The binder covers a patch of the IIA subunit of a PTS fructose transporter from a Gammaproteobacteria bacterium, where a helix lies beside loops and a short stretch of strand. Leucine, isoleucine and alanine make much of this surface nonpolar, with arginine and histidine side chains around them.

Target sequence: MDIGTILTSQCTRAALAAPSRKRALQAASELLASNQLDGSTPISARLLFDELMSRERLGSTGLGDGVAIPHCRMPCKEIQAAFLHLAQGVDFDAIDGQSVDLLFVLVVPTDDNTAHLEILANLARVFSNPDNRATLRGAKSDAQLFEVMAGLCSSEAT

Starting binder, a 94-residue minibinder: SKEIIKKLEKMLKELKKVFNEAKKDKGLSDKEVKKELEKFLKRVIKKDFPPDPKYRTQRAILIILLFFVKDTDNPNLAYIEMQDITHKMIKELQ

The two are predicted to dock like this:
Amino acid sequence: MDIGTILTSQCTRAALAAPSRKRALQAASELLASNQLDGSTPISARLLFDELMSRERLGSTGLGDGVAIPHCRMPCKEIQAAFLHLAQGVDFDAIDGQSVDLLFVLVVPTDDNTAHLEILANLARVFSNPDNRATLRGAKSDAQLFEVMAGLCSSEAT
Amino acid sequence: SKEIIKKLEKMLKELKKVFNEAKKDKGLSDKEVKKELEKFLKRVIKKDFPPDPKYRTQRAILIILLFFVKDTDNPNLAYIEMQDITHKMIKELQ
């Protein structure tokens, strides 16, 4: 999978200070709203945050092992993502009870029926490998975190 | 691993049974069929793929399927995708 079609280094943050799930999702929402492609429909950071929180209330997107994949639908043209490594793990009501420090936030067009499912499954494969999680957690900058993530997604696809 | 393949094949058989009973035999609404698929996946994740390192990949993918079932209004599509993803997992293990 070529993650560069949905994730940019501008929406990737290493060692982000966020003290809670709400603050982490707020930060992701602000990144996505601020880094829209030219000519795309503007996304309200507040509306995106509300939709992400609303989705979490249906059931946590925490996969376990410190990973969550928050996602929601928005009136946008294409799938977009933000990727955060938090400086400190936060409570996400994850299935294994562990704090979450790796968040891959996915924004899906409202008319997308299934395309995001394959993306989510591929992300789950990447994150299920403990060596991949260790490499991601060791990244020293936003650019390095993005490059590691892009490389891991390309490798798992083959 | 042969154990994981056996569990996934068993899941496929049970999934077909759950869906056909809900949709065809009982004539449940789309909302009710969706609930039955969610309940089925939760049970499979909890009972057959507990948090054990040997199941980590399959468990993560099954949790993604549960997210998808919760997100969709179309239980027929959910059923098809559950089958397709599960077949893909089996093929990758072979």

All structures and changes in binding described here come from computation, and none has been measured. The binder's third helix supplies most of the starting contacts, and its fourth helix adds the rest. Throughout, substituted residues belong to the binder, and the residues they touch belong to the target. Each step is compared with the current lead, initially the starting design.

The first step puts methionine in place of Leu65, isoleucine in place of Phe67 and valine in place of Leu77. Leu65 rests against Leu117 and Leu77 against Thr114, while Phe67 spans Ser60, Thr61, Leu63, Ile69 and His71. The variant ranks about level, and the lead is unchanged. Met65 still meets Leu117, but Ile67 keeps only Thr61 and Val77 grazes Ala115. New packing by the binder's Glu81 and Ile85 may offset these losses.

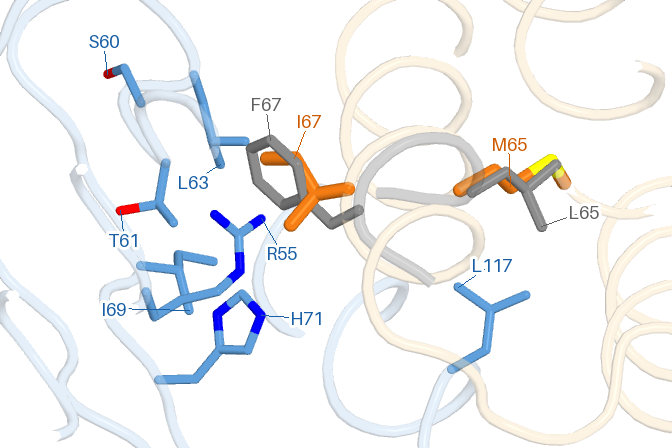
Isoleucine in place of Phe67 and methionine in place of Leu65 near the target's Thr61 and Leu117, with old side chains gray, new ones orange and target residues blue. Only one of the repeated predictions is pictured each time, with dashes for its possible hydrogen bonds; only those that persist from model to model count as bonds in the text.

The next step introduces leucine in place of Ile45, Phe67 and Lys88. Ile45 only brushes Ile95, Phe67 occupies its broad site, and Lys88 forms a salt bridge with Glu118. Predicted affinity decreases sharply. The variant has no reliable placement on the target, so its contacts cannot show which substitution is responsible.

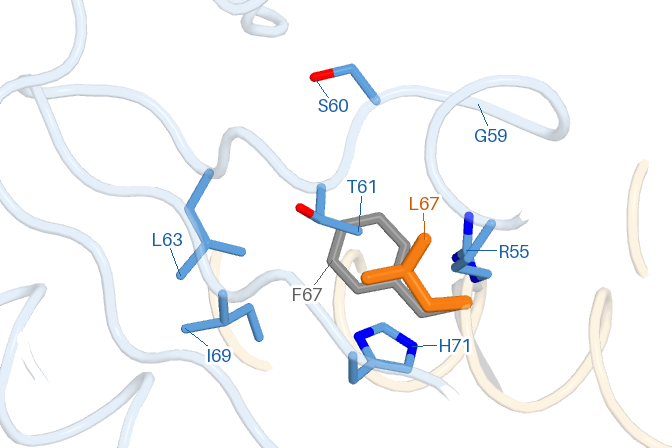
Leucine in place of Phe67, overlaid on the earlier pose near the target's Thr61, Leu63, Ile69 and His71.

Alanine in place of Leu65, methionine in place of Phe67 and valine in place of Glu81 follow. Besides the Phe67 site, this alters two residues that pack against Leu117. The combination ranks lower, again without a dependable pose. Shortening both neighbors of Leu117 could leave it poorly covered, although that is conjecture.

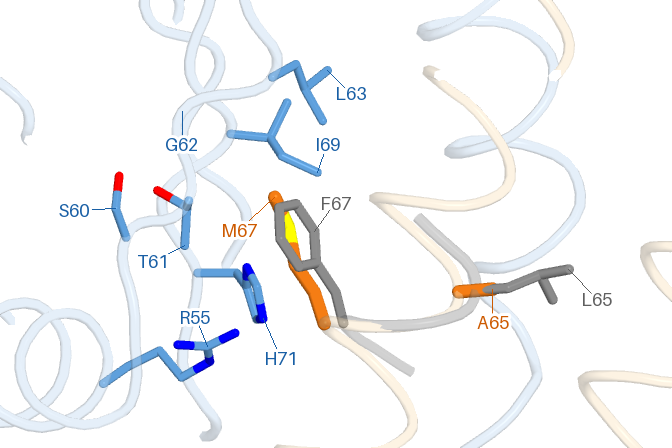
Methionine in place of Phe67 and alanine in place of Leu65, with the target's Thr61, Leu63, Ile69 and His71.

The fourth step combines valine in place of Ile64 with methionine in place of Glu92. Ile64 touches Leu63, Ile69, Leu120 and Ala124, and Glu92 pairs with Arg125. This is predicted to improve binding greatly, and the variant becomes the current lead. Val64 retains Leu120 and Ala124, Met92 has little contact with Arg125, and the binder's Asp71 gains a hydrogen bond to the target's His116. A smaller side chain at 64 may let the helix settle more comfortably, but neither substitution is tested alone.

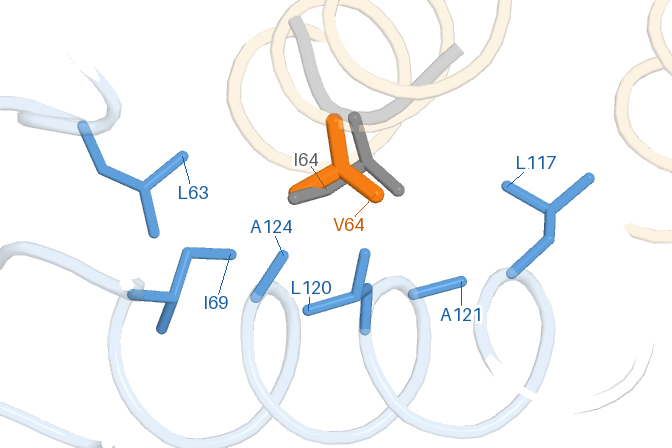
Valine in place of Ile64, near the target's Leu63, Ile69, Leu120 and Ala124.

Next comes asparagine in place of Phe67, whose ring now lies against Thr61, Leu63, Ile69 and His71. The design ranks far lower and cannot be positioned with confidence. A short, polar amide is probably a poor partner for the nonpolar Leu63 and Ile69.

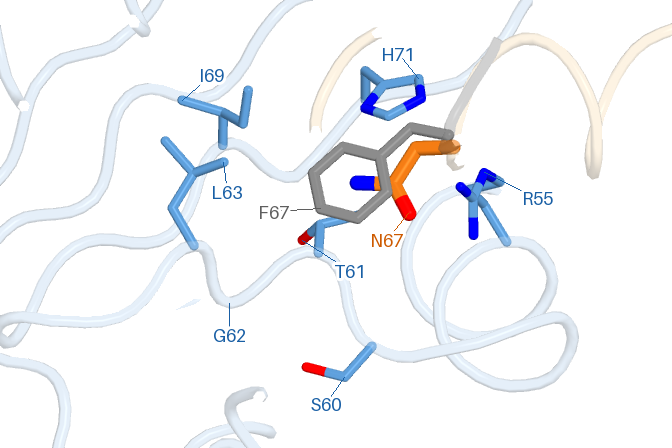
Asparagine in place of Phe67, overlaid on the earlier pose near the target's Leu63, Ile69 and His71.

The sixth step places alanine in place of Arg56, arginine in place of Lys70 and methionine in place of Glu81. Arg56 packs against Pro130, Lys70 lightly touches Arg55 and Leu58, and Glu81 lies on Thr114 and Leu117. Together they are predicted to impair binding severely. Met81 keeps both partners, but Ala56 scarcely reaches Ser128 and Arg70 only skims Gly59 and Ser60. The bond from the binder's Asp71 to His116 also disappears. Losing the long arginine at 56 is one plausible cause.

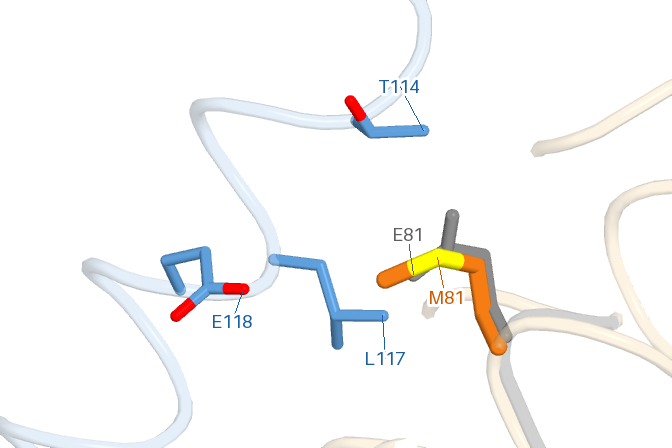
Methionine in place of Glu81, beside the target's Thr114, Leu117 and Glu118.

Methionine in place of Phe67 is then tried alone, at the site formed by Thr61, Leu63, Ile69 and His71. Predicted affinity increases, and this design takes over as the current lead. Met67 keeps all these partners and adds a hydrogen bond to Arg55 through its backbone. Its flexible, nonpolar chain may fill the site while letting the helix approach more closely. The third step's decline therefore more likely came from its other substitutions, although the surrounding sequence differed.

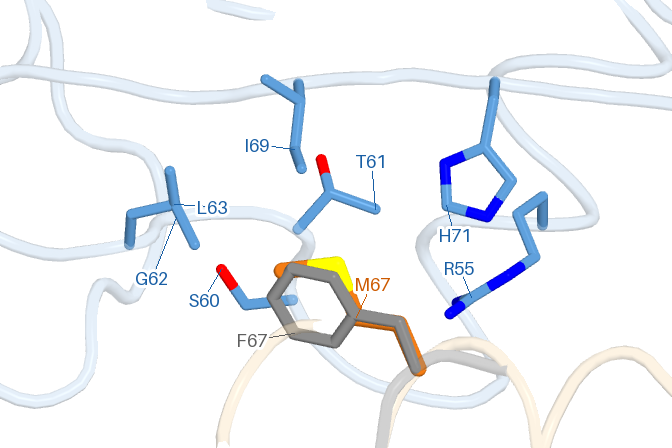
Methionine in place of Phe67, among the target's Arg55, Thr61, Leu63, Ile69 and His71.

The eighth step pairs tyrosine in place of Arg56 with tryptophan in place of Phe68. Arg56 lies along Ser128 and Pro130, and Phe68 covers Thr114, His116 and Leu117. The pair ranks much lower. Trp68 bonds to the backbone of Asn113 but gives up Thr114, Tyr56 hardly touches Ser128, and the binder's Lys70 loses its bond to the Leu58 backbone. Either bulky ring could be disturbing the fit.

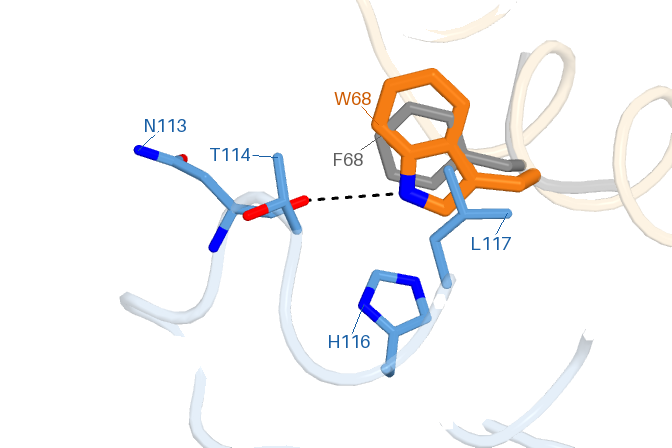
Tryptophan in place of Phe68, near the target's Asn113, Thr114, His116 and Leu117.

Lysine in place of Arg59 and arginine in place of Lys70 come next. Arg59 just reaches Ile95, while Lys70 donates a hydrogen bond to the Leu58 backbone. Predicted affinity is essentially unchanged, and the lead stays. Lys59 makes no persistent contact, and Arg70 packs against Gly59 instead. Both substitutions preserve positive charge, which may explain the tolerance.

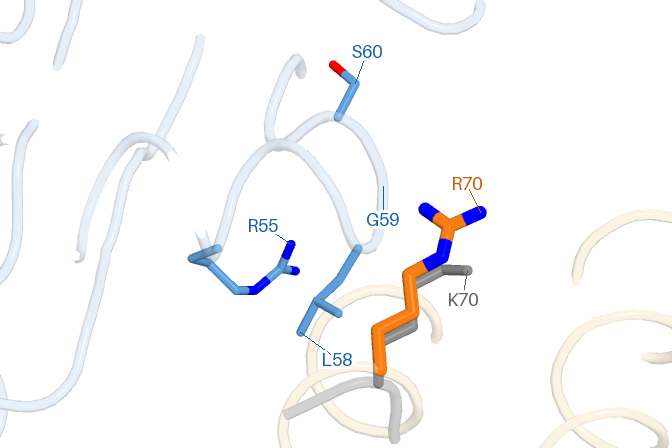
Arginine in place of Lys70, beside the target's Leu58 and Gly59.

The tenth step uses methionine in place of Ile63, glutamate in place of Asp71 and methionine in place of Ile85. Ile63 packs against the target's Leu63 and Ile95, and Ile85 against Leu117. Asp71 forms a salt bridge with Arg55 and hydrogen bonds with His71 and His116. A large decrease in affinity is predicted. Both methionines keep the earlier contacts, but Glu71 loses His116, the binder's Met67 leaves His71, and its Lys70 releases Leu58. The longer acid may fit this polar cluster poorly, though its effect is not isolated.

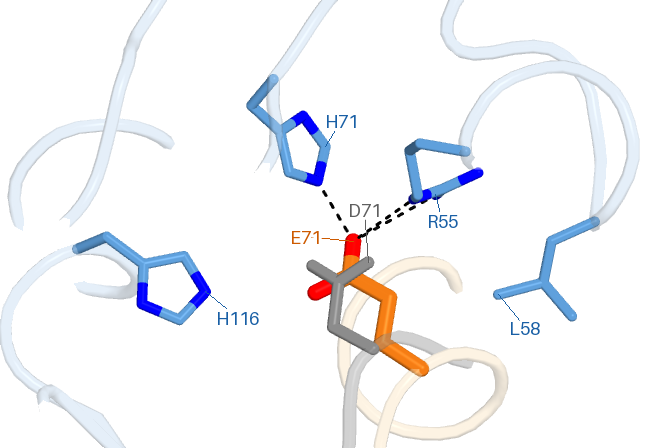
Glutamate in place of Asp71, with the target's Arg55, His71 and His116.

The following step brings valine in place of Thr57, leucine in place of Ile61 and glutamate in place of Met92. Thr57 packs against Arg125, Ile61 grazes Ala121 and Ala124, and Met92 makes marginal contact with Arg125. The variant ranks higher and becomes the current lead. Leu61 packs against Ala121 and Arg125, Glu92 restores the salt bridge, and Val57 touches the target only lightly. The binder's Arg56 gains a hydrogen bond to Ser128, while its Lys88 parts from Glu118. Better engagement around Arg125 probably outweighs the losses.

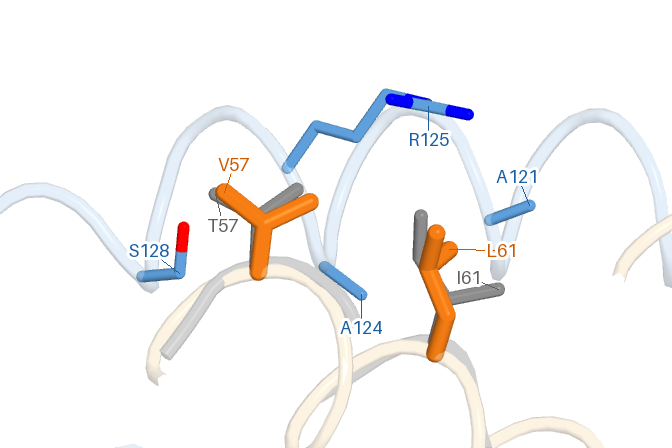
Leucine in place of Ile61 and valine in place of Thr57, near the target's Ala121, Arg125 and Ser128.

The twelfth step is leucine in place of Arg59, a residue in only slight contact with Ile95. It is predicted to impair binding substantially. Leu59 finds no stable partner, and the binder's Arg56 loses Ser128 and Asn129. Direct contacts at 59 do not explain the result, but the earlier tolerance of lysine suggests that charge or polarity matters here.

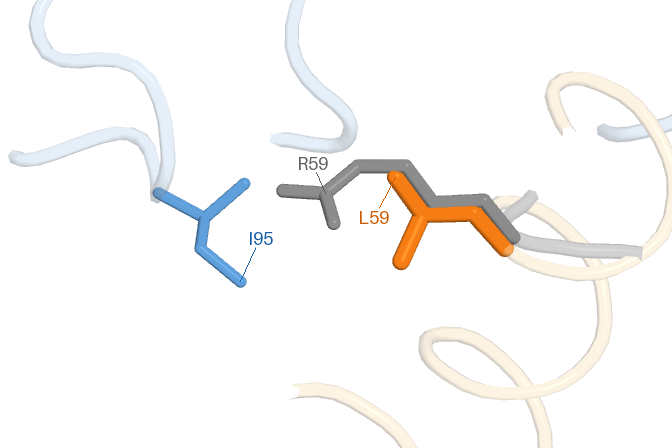
Leucine in place of Arg59, near the target's Ile95.

Glutamine in place of Arg56, tryptophan in place of Leu61 and leucine in place of Ile63 are then combined. Arg56 engages Ser128 and Asn129, Leu61 sits on Ala121 and Arg125, and Ile63 meets the target's Leu63 and Ile95. The design ranks far lower, and its placement is uncertain. Crowding by tryptophan and loss of the arginine are both possible causes.

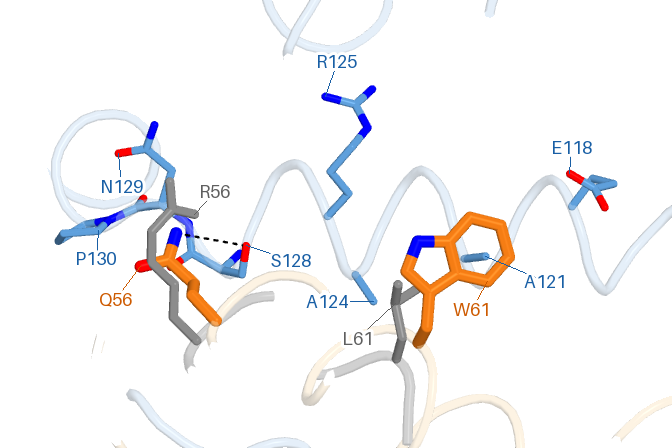
Glutamine in place of Arg56 and tryptophan in place of Leu61, near the target's Ala121, Arg125 and Ser128.

Another step puts glutamate in place of Leu65, which now has only glancing contact with Leu117. Predicted affinity decreases steeply. Glu65 holds no lasting contact, and the binder's Arg56 and Asp71 lose some of theirs. A charge may be unwelcome beside Leu117 or may unsettle the binder's own packing, consistent with the earlier tolerance of nonpolar methionine.

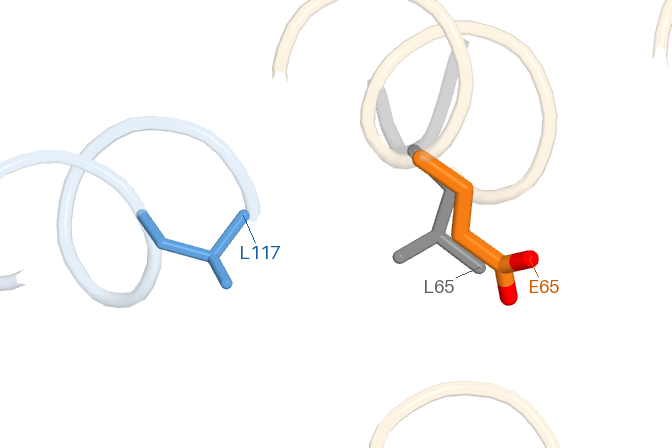
Glutamate in place of Leu65, near the target's Leu117.

The fifteenth step tests valine in place of Leu61 and aspartate in place of Glu92, both of which contact Arg125, with Leu61 also covering Ala121. This is predicted to impair binding. Val61 only brushes the target's helix, and Asp92 does not form the salt bridge. Both side chains appear too short to engage their partners.

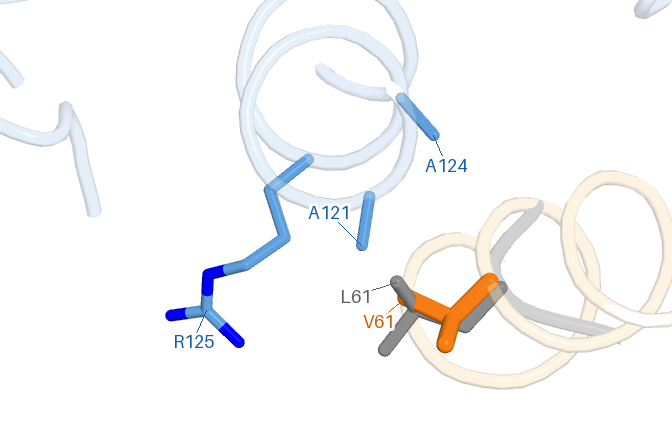
Valine in place of Leu61, beside the target's Ala121, Ala124 and Arg125.

The best design is the lead from the eleventh step, which ranks far higher than the start and has a confidently modelled interface. It carries valine in place of Thr57, leucine in place of Ile61, valine in place of Ile64 and methionine in place of Phe67, with the original Glu92 restored.

Final binder: SKEIIKKLEKMLKELKKVFNEAKKDKGLSDKEVKKELEKFLKRVIKKDFPPDPKYRVQRALLIVLLMFVKDTDNPNLAYIEMQDITHKMIKELQ

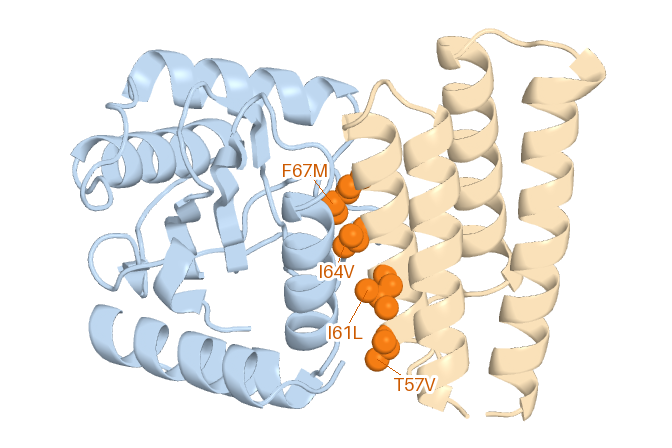
The final complex, with the target pale blue, the binder pale orange and side chains that differ from the start as orange spheres.

For this target, the predictions favor a nonpolar helical face with closely matched side-chain sizes. The clearest preference is for methionine at binder position 67, against the target's Thr61, Leu63, Ile69 and His71. Evidence from combined substitutions also supports a small valine at 64 against Leu120, leucine at 61 over Ala121, and retention of Ile63 and Phe68. Around this core, the favored binder residues are Asp71 for the target's Arg55, His71 and His116, Glu92 reaching to Arg125, and Arg56 beside Ser128, with a positive side chain at 59 and probably at 70.

The predictions disfavor asparagine at 67, glutamate at 65 and leucine at 59, each tested alone, even though the last two positions have little direct contact with the target. Less directly, they argue against replacing Arg56, introducing tryptophan at 61 or 68, lengthening Asp71, and shortening Leu61 and Glu92 together.